Scientist: The target is a pectinesterase inhibitor domain-containing protein from Cuscuta sect. Cleistogrammica: MILCLNIAVHGGGGGVDLIHETCKATRHYRLCVSSLESDSARSNASDAKGLARIMAAVGIANATATKSYISSLLLRGGGGGETGKRLLRDCADKYSYAGDALRASIPDMEAEMYDYAYMEVAAAADYPNACHDGFRRHPGLANYPVQLGVREDGLRRICDVLLGMLDSLLLHSSP

The starting nanobody, numbered sequentially along its chain, is: QVQLQESGGGLVQAGGSLRLSCAASGNTKLLLIMGWYRQAPGKEREFVAAISTKGNTFYADSVKGRFTISRDNAKNTVYLQMNSLKPEDTAVYYCASLNRDYWGQGTQVTVSS

In silico complex, binder last:
Amino acid sequence: MILCLNIAVHGGGGGVDLIHETCKATRHYRLCVSSLESDSARSNASDAKGLARIMAAVGIANATATKSYISSLLLRGGGGGETGKRLLRDCADKYSYAGDALRASIPDMEAEMYDYAYMEVAAAADYPNACHDGFRRHPGLANYPVQLGVREDGLRRICDVLLGMLDSLLLHSSP
Amino acid sequence: QVQLQESGGGLVQAGGSLRLSCAASGNTKLLLIMGWYRQAPGKEREFVAAISTKGNTFYADSVKGRFTISRDNAKNTVYLQMNSLKPEDTAVYYCASLNRDYWGQGTQVTVSS
């Protein structure tokens, strides 16, 4: 039982209560709270749909930053050879696709088409693993960068949080 | 607690058809997004199709136009109609609740050339 997370959250009554209740329904409570608190003004003014849109934006930023990280690795001669460079380029594409899927989920959330949004976010969550699978299929020819593994886990967890939010929205919007 | 039971797998010739069923039991009203995954020997499990309680569907590109997912909410059952089967469709097919992370035990589909 986790009684109280003392991660410093000081907010107004209504908005803090909604963030807390929303994040309880996700697999990553601390990540959910800290992500929403990084934009506390918008988060405190949002309903549950708005919180999900903010989390999608967090995921888009993460996917974009990871693509930029891969590009900087390639500029520094990363990848350890021709196969590793090809795999990193493929990963950059995968993170671009993840960002695109998360972007597509936002207008679906706005239209309250939460089932479509859910399926789009689920697809986004698959792309980091697809990137890693490329390296697994070429053992001994390329090493999966440790920092890319950290970023893979980060985006997966963000998508898991968003899927939890969308699951709650699906339940409340069902007749 | 939810149990997912797949059925309908088997051996079929290329070009043939097969219909898989997935019966859900237990606290099923929370199974809002249901779907199918498949895993061929030596490969990672891959997404095939998903369907919401509203009947909205999403398909992997590799099966689009050949496979149809449907659901009967009253029977808590999801179906996968597989047409124009290819040897590449050979796999263990798993029924899943995407939004609750429940999985069936899988059913083998083998497509002979």

Colleague: All the structures and outcomes we discuss are computed predictions, not measurements.

Scientist: The first trial is K54->N + N56->I, in the binder's CDR2. How should it rank against the starting design, our parent?

Colleague: Far below it in predicted binding. In the parent, K54 only grazes target D115, but N56 hydrogen-bonds to target D115 and Y116 and rests against the tyrosine. An isoleucine side chain cannot make those bonds, which may be the problem, though the variant has no reliable pose and the substitutions aren't separated.

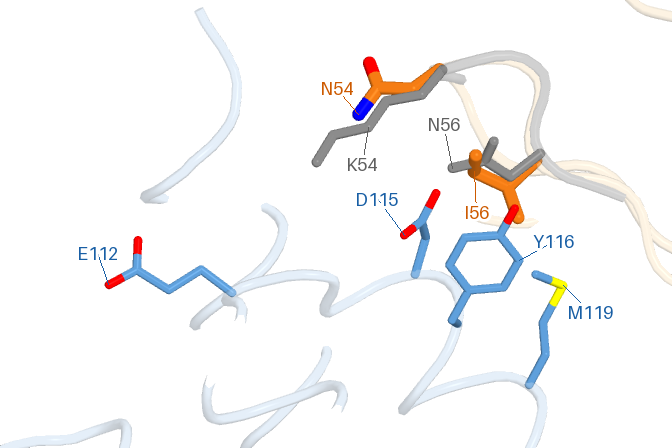
K54->N + N56->I is laid onto the parent's pose, with old side chains gray, new ones orange, and target E112, D115, Y116 and M119 blue. Only one of the repeated predictions is pictured each time, with dashes for its possible hydrogen bonds; the text goes by what most predictions agree on, which may be fewer bonds.

Scientist: With L30->P + D101->N, in CDR1 and CDR3, does the binder hold on as well as before?

Colleague: No, it is predicted to hold on less well, and its placement is uncertain. Asparagine lacks the charge behind D101's salt bridge with target R27. Binder L30 only brushes target L171, but proline could constrain its loop. Either change might be responsible.

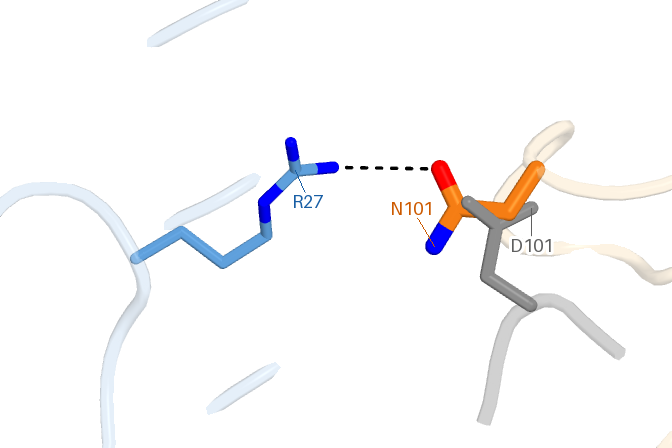
Binder D101->N is shown with target R27.

Scientist: Does D101->F alone enhance affinity?

Colleague: No, predicted affinity is comparable, so the parent stays. The ring lies against target R27, replacing the salt bridge, and the pose shifts. Binder L98 gains contact with target A122, and binder R100 forms a salt bridge with target D126. But binder N56 loses its hydrogen bond to target Y116, and L98 and N99 lose their backbone bonds to target Y118. These changes may roughly cancel.

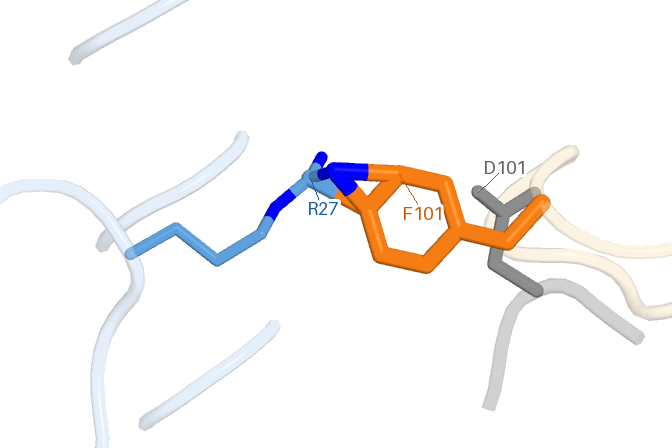
Binder D101->F is shown with target R27.

Scientist: Where does L32->F, in CDR1, rank?

Colleague: About level with the parent in the predictions, and it isn't kept. Both side chains sit against target L170 and L171, suggesting that this hydrophobic patch accepts either. Elsewhere, binder F58 gains contact with target D115 and binder R100 pairs with target D126, while binder I33 leaves target L170 and hydrogen bonds from binder N56 and L98 are lost.

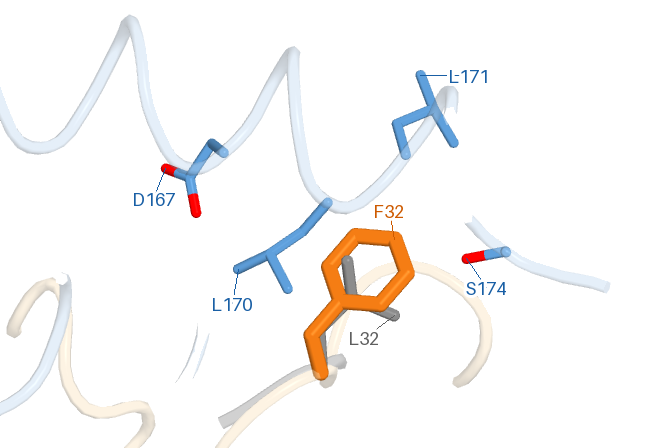
Binder L32->F appears with target D167, L170, L171 and S174.

Scientist: Does S52->Y + T57->L, in CDR2, preserve the binder's hold?

Colleague: No, the modelled hold is much weaker, with no dependable pose. The parent's small S52 sits against target D115 and hydrogen-bonds to it, while T57 hardly reaches target M119. Tyrosine keeps a hydroxyl but carries it much farther out on a bulky ring, so it may not fit where serine does.

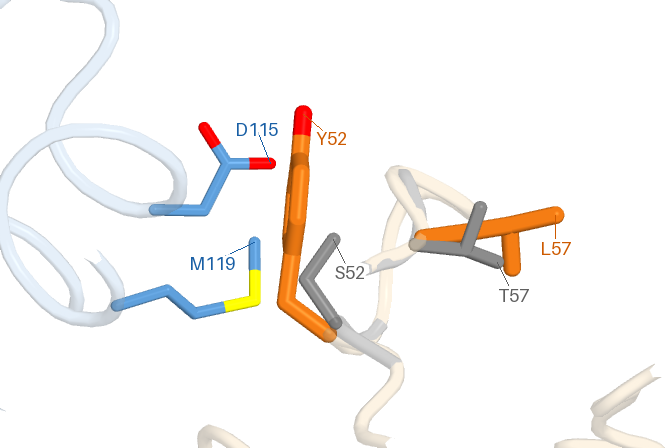
S52->Y + T57->L is laid onto the parent's pose beside target D115 and M119.

Scientist: Is affinity enhanced by L32->N + I33->V, in CDR1?

Colleague: No, predicted affinity is greatly diminished. Binder L32 normally meets target L170 and L171, and binder I33 nestles among target D115, Y118, M119 and L170. Making one polar and shortening the other plausibly weakens the packing on this largely hydrophobic surface, though there is no trustworthy pose to confirm it.

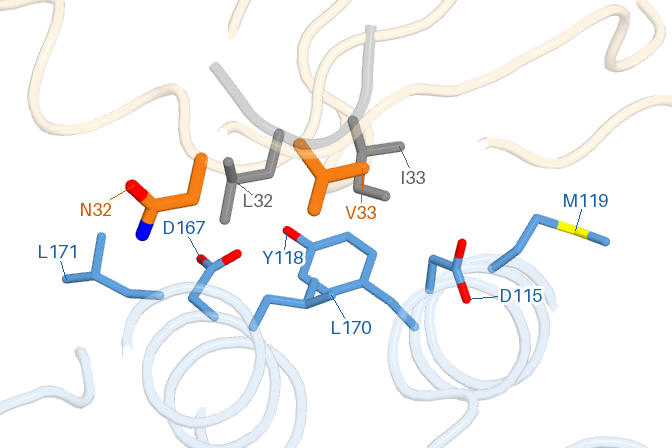
Binder L32->N + I33->V appears with target D115, Y118, M119, D167, L170 and L171.

Scientist: How does I33->W + N56->V, spanning CDR1 and CDR2, compare with the parent?

Colleague: Its computed binding falls far below, and no clear pose emerges. Tryptophan may be too broad for the space I33 occupies beside target Y118 and M119. Valine also removes the amide that bonds to target D115 and Y116, so we can't blame bulk alone.

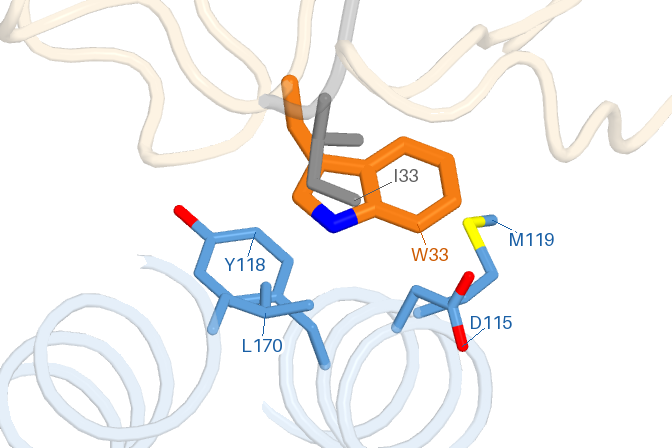
Binder I33->W is drawn with target D115, Y118, M119 and L170.

Scientist: Does L32->W + N99->R, in CDR1 and CDR3, hold on as well?

Colleague: No, it is expected to hold on less well. In the parent, N99 hydrogen-bonds to target D167 and makes a backbone bond with target Y118. Arginine could complement the aspartate's charge, but is much longer, and tryptophan adds bulk beside target L170 and L171. With the pose unresolved, poor fit is only a possible explanation.

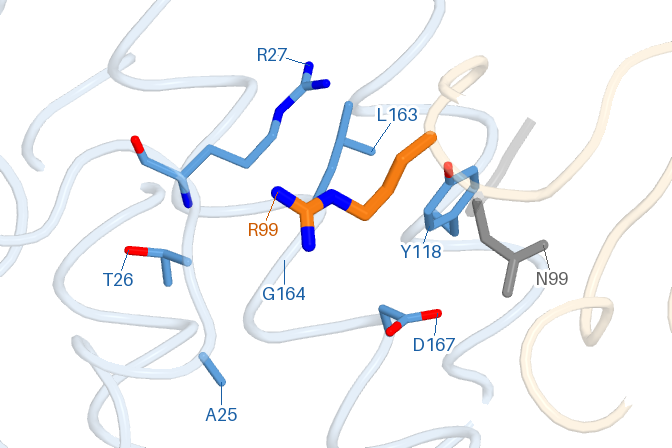
Binder N99->R is drawn with target residues including R27, Y118, L163 and D167.

Scientist: Does L98->I + D101->E, both in CDR3, raise affinity?

Colleague: No, predicted affinity drops sharply, and the binder can't be placed reliably. Isoleucine moves the branch point of a side chain lying against target Y118, and glutamate lengthens the acid paired with target R27. Both preserve the chemistry, and the contacts don't explain so large a loss.

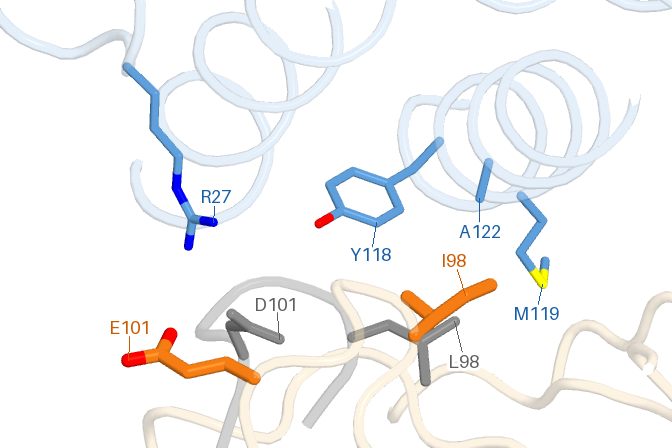
Binder L98->I + D101->E appears with target R27, Y118, M119 and A122.

Scientist: How should N56->Y + N99->V, in CDR2 and CDR3, be ranked?

Colleague: Far below the parent in predicted binding, without a convincing pose. Both asparagines hydrogen-bond to target aspartates, N56 to D115 and N99 to D167. Valine's side chain can't do that, and tyrosine's hydroxyl has a very different reach, so both sites may suffer.

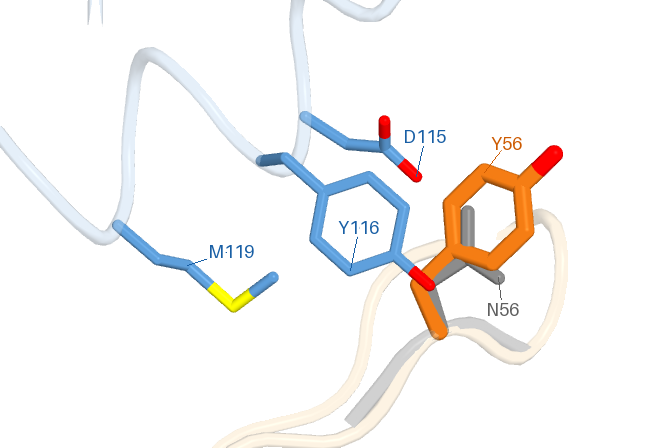
N56->Y is laid onto the parent's pose beside target D115, Y116 and M119.

Scientist: With just N99->F, does the binder keep its grip?

Colleague: No, the predicted grip is far weaker, and the pose is uncertain. A small amide bonded to target D167 becomes a large nonpolar ring. That could crowd the site or leave the carboxylate without its partner.

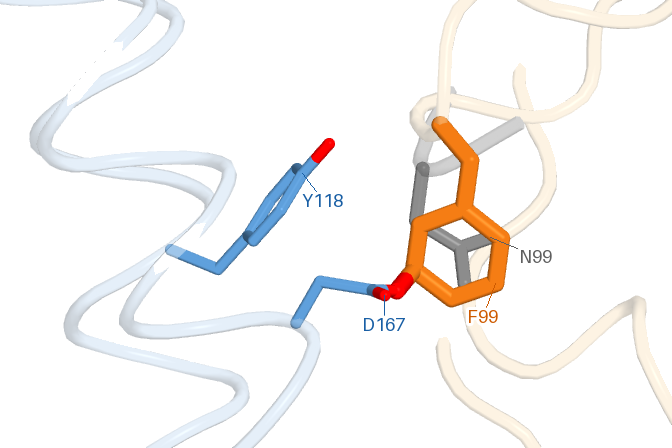
Binder N99->F is shown with target Y118 and D167.

Scientist: And does N56->Y by itself enhance affinity?

Colleague: No, computed affinity is much diminished, so this substitution is damaging even without N99->V. No reliable pose shows why, but I infer that the large ring can't reproduce asparagine's compact hydrogen bonding to target D115 and Y116.

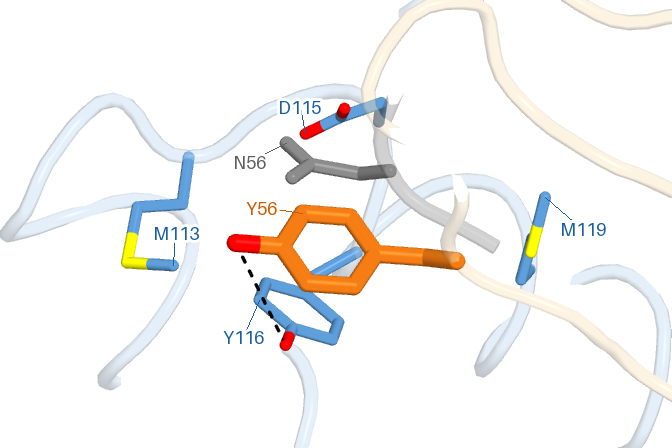
Binder N56->Y is shown with target M113, D115, Y116 and M119.

Scientist: Where does A50->G + L98->V, in CDR2 and CDR3, rank?

Colleague: Far above the parent in predicted binding, and it becomes the new parent. Glycine gives up alanine's contact with target M119, while V98 touches both target Y118 and M119, without leucine's backbone bond to Y118. The pose shifts: binder L32 reaches target D167, binder K54 meets target L170, and binder R100 forms a salt bridge with target D126. Binder N56 loses its bond to target Y116, and binder N99 its backbone bond to target Y118. The smaller residues may let the surfaces settle together better, but neither can take the credit alone.

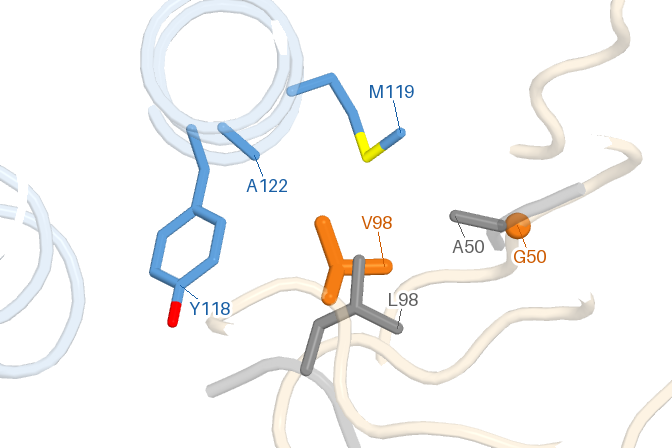
Binder A50->G + L98->V appears with target Y118, M119 and A122.

Scientist: On this parent, does D101->F hold on as well as before?

Colleague: Yes, and even better by prediction, so it is carried forward. The salt bridge to target R27 gives way to a ring lying against both R27 and target D160. Earlier, the same substitution reached only R27 and made little difference. Perhaps the shifted pose gives the ring a better seat.

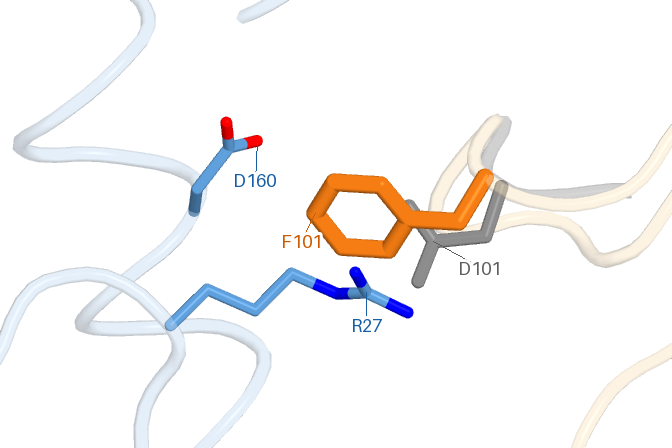
Binder D101->F is drawn with target R27 and D160.

Scientist: Does N56->D, in CDR2, improve affinity?

Colleague: No, predicted affinity falls steeply, leaving no dependable pose. The parent's N56 still hydrogen-bonds to target D115 and rests on target Y116. Aspartate is almost the same size, but lacks the amide donor and would put a negative charge beside D115. That suggests size alone isn't enough here.

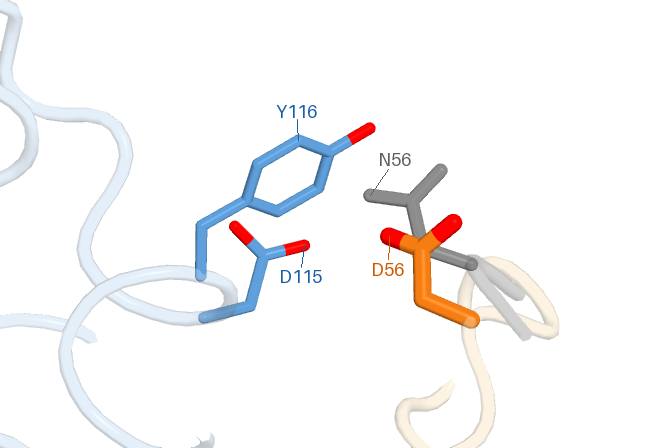
Binder N56->D is drawn with target D115 and Y116.

Scientist: How does F58->S, also in CDR2, rank?

Colleague: Far below the parent in modelled binding. The parent's ring covers target D115, Y116 and M119. Serine is small and polar, so it probably leaves much of that helix surface uncovered, although the variant's placement is unclear.

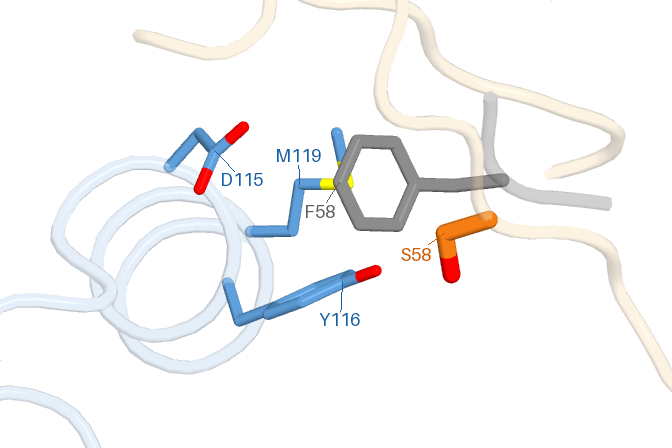
Binder F58->S appears with target D115, Y116 and M119.

Scientist: Does I33->M + T53->I, in CDR1 and CDR2, maintain the hold?

Colleague: Yes, it is predicted to hold on better, and both are kept. M33 retains isoleucine's contacts with target D115, Y118 and L170 and adds M119, perhaps because its chain is longer and more flexible. I53 just brushes target S174, where threonine has no steady contact. Binder K54 loses a hydrogen bond to target S173, and binder F58 loses contact with target D115. Methionine offers the more obvious explanation, but its effect isn't isolated.

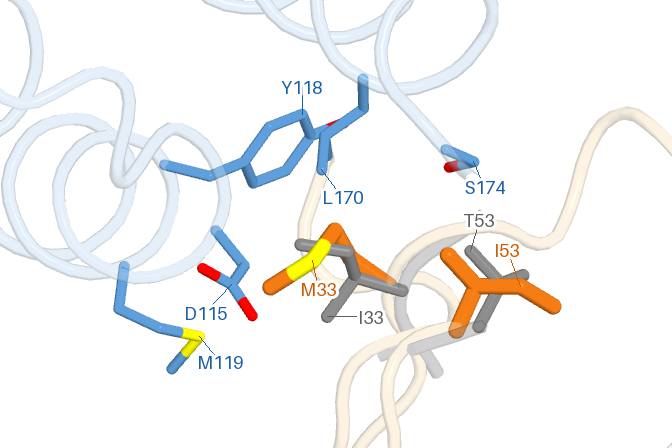
Binder I33->M + T53->I appears with target D115, Y118, M119, L170 and S174.

Scientist: Which design is best overall?

Colleague: The one carrying I33->M + A50->G + T53->I + L98->V + D101->F. It has a confidently modelled interface and far better predicted binding than the start: QVQLQESGGGLVQAGGSLRLSCAASGNTKLLLMMGWYRQAPGKEREFVAGISIKGNTFYADSVKGRFTISRDNAKNTVYLQMNSLKPEDTAVYYCASVNRFYWGQGTQVTVSS

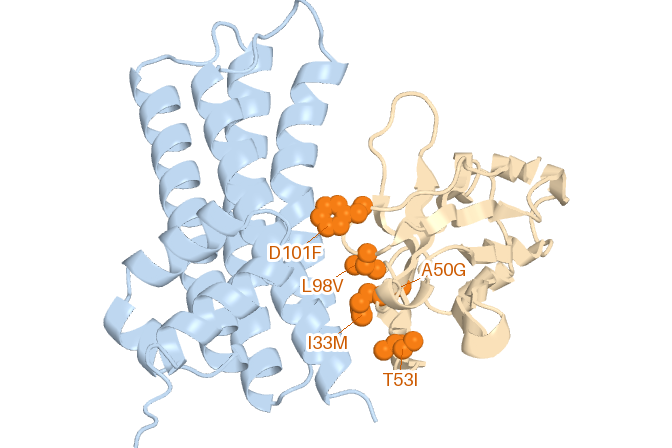
The final complex shows the target in pale blue and the binder in pale orange, with side chains that differ from the start as orange spheres.

Scientist: So what does this target want from a binder?

Colleague: The predictions favor hydrophobic side chains fitted to its helices, especially around target Y116, Y118, M119, L170 and L171. The binder supplies L32, M33, V98 and the rings of F58 and framework F47. Smaller residues at binder positions 50 and 98 are favored as a pair, and in that setting so is phenylalanine at 101, against target R27 and D160.

Around that core, the favored design meets the target's acids with hydrogen-bond donors or positive charge: binder S52 and N56 bond to target D115, and binder R100 pairs with target D126 and D160, although no trial varies R100.

The predictions argue against tyrosine or aspartate at binder position 56, phenylalanine at 99 and serine at 58. Indeed, every variant replacing N56 or N99 fares worse. Bulky rings at 33 or 52 and a polar residue at 32 also look unfavorable, though that evidence comes only from paired substitutions.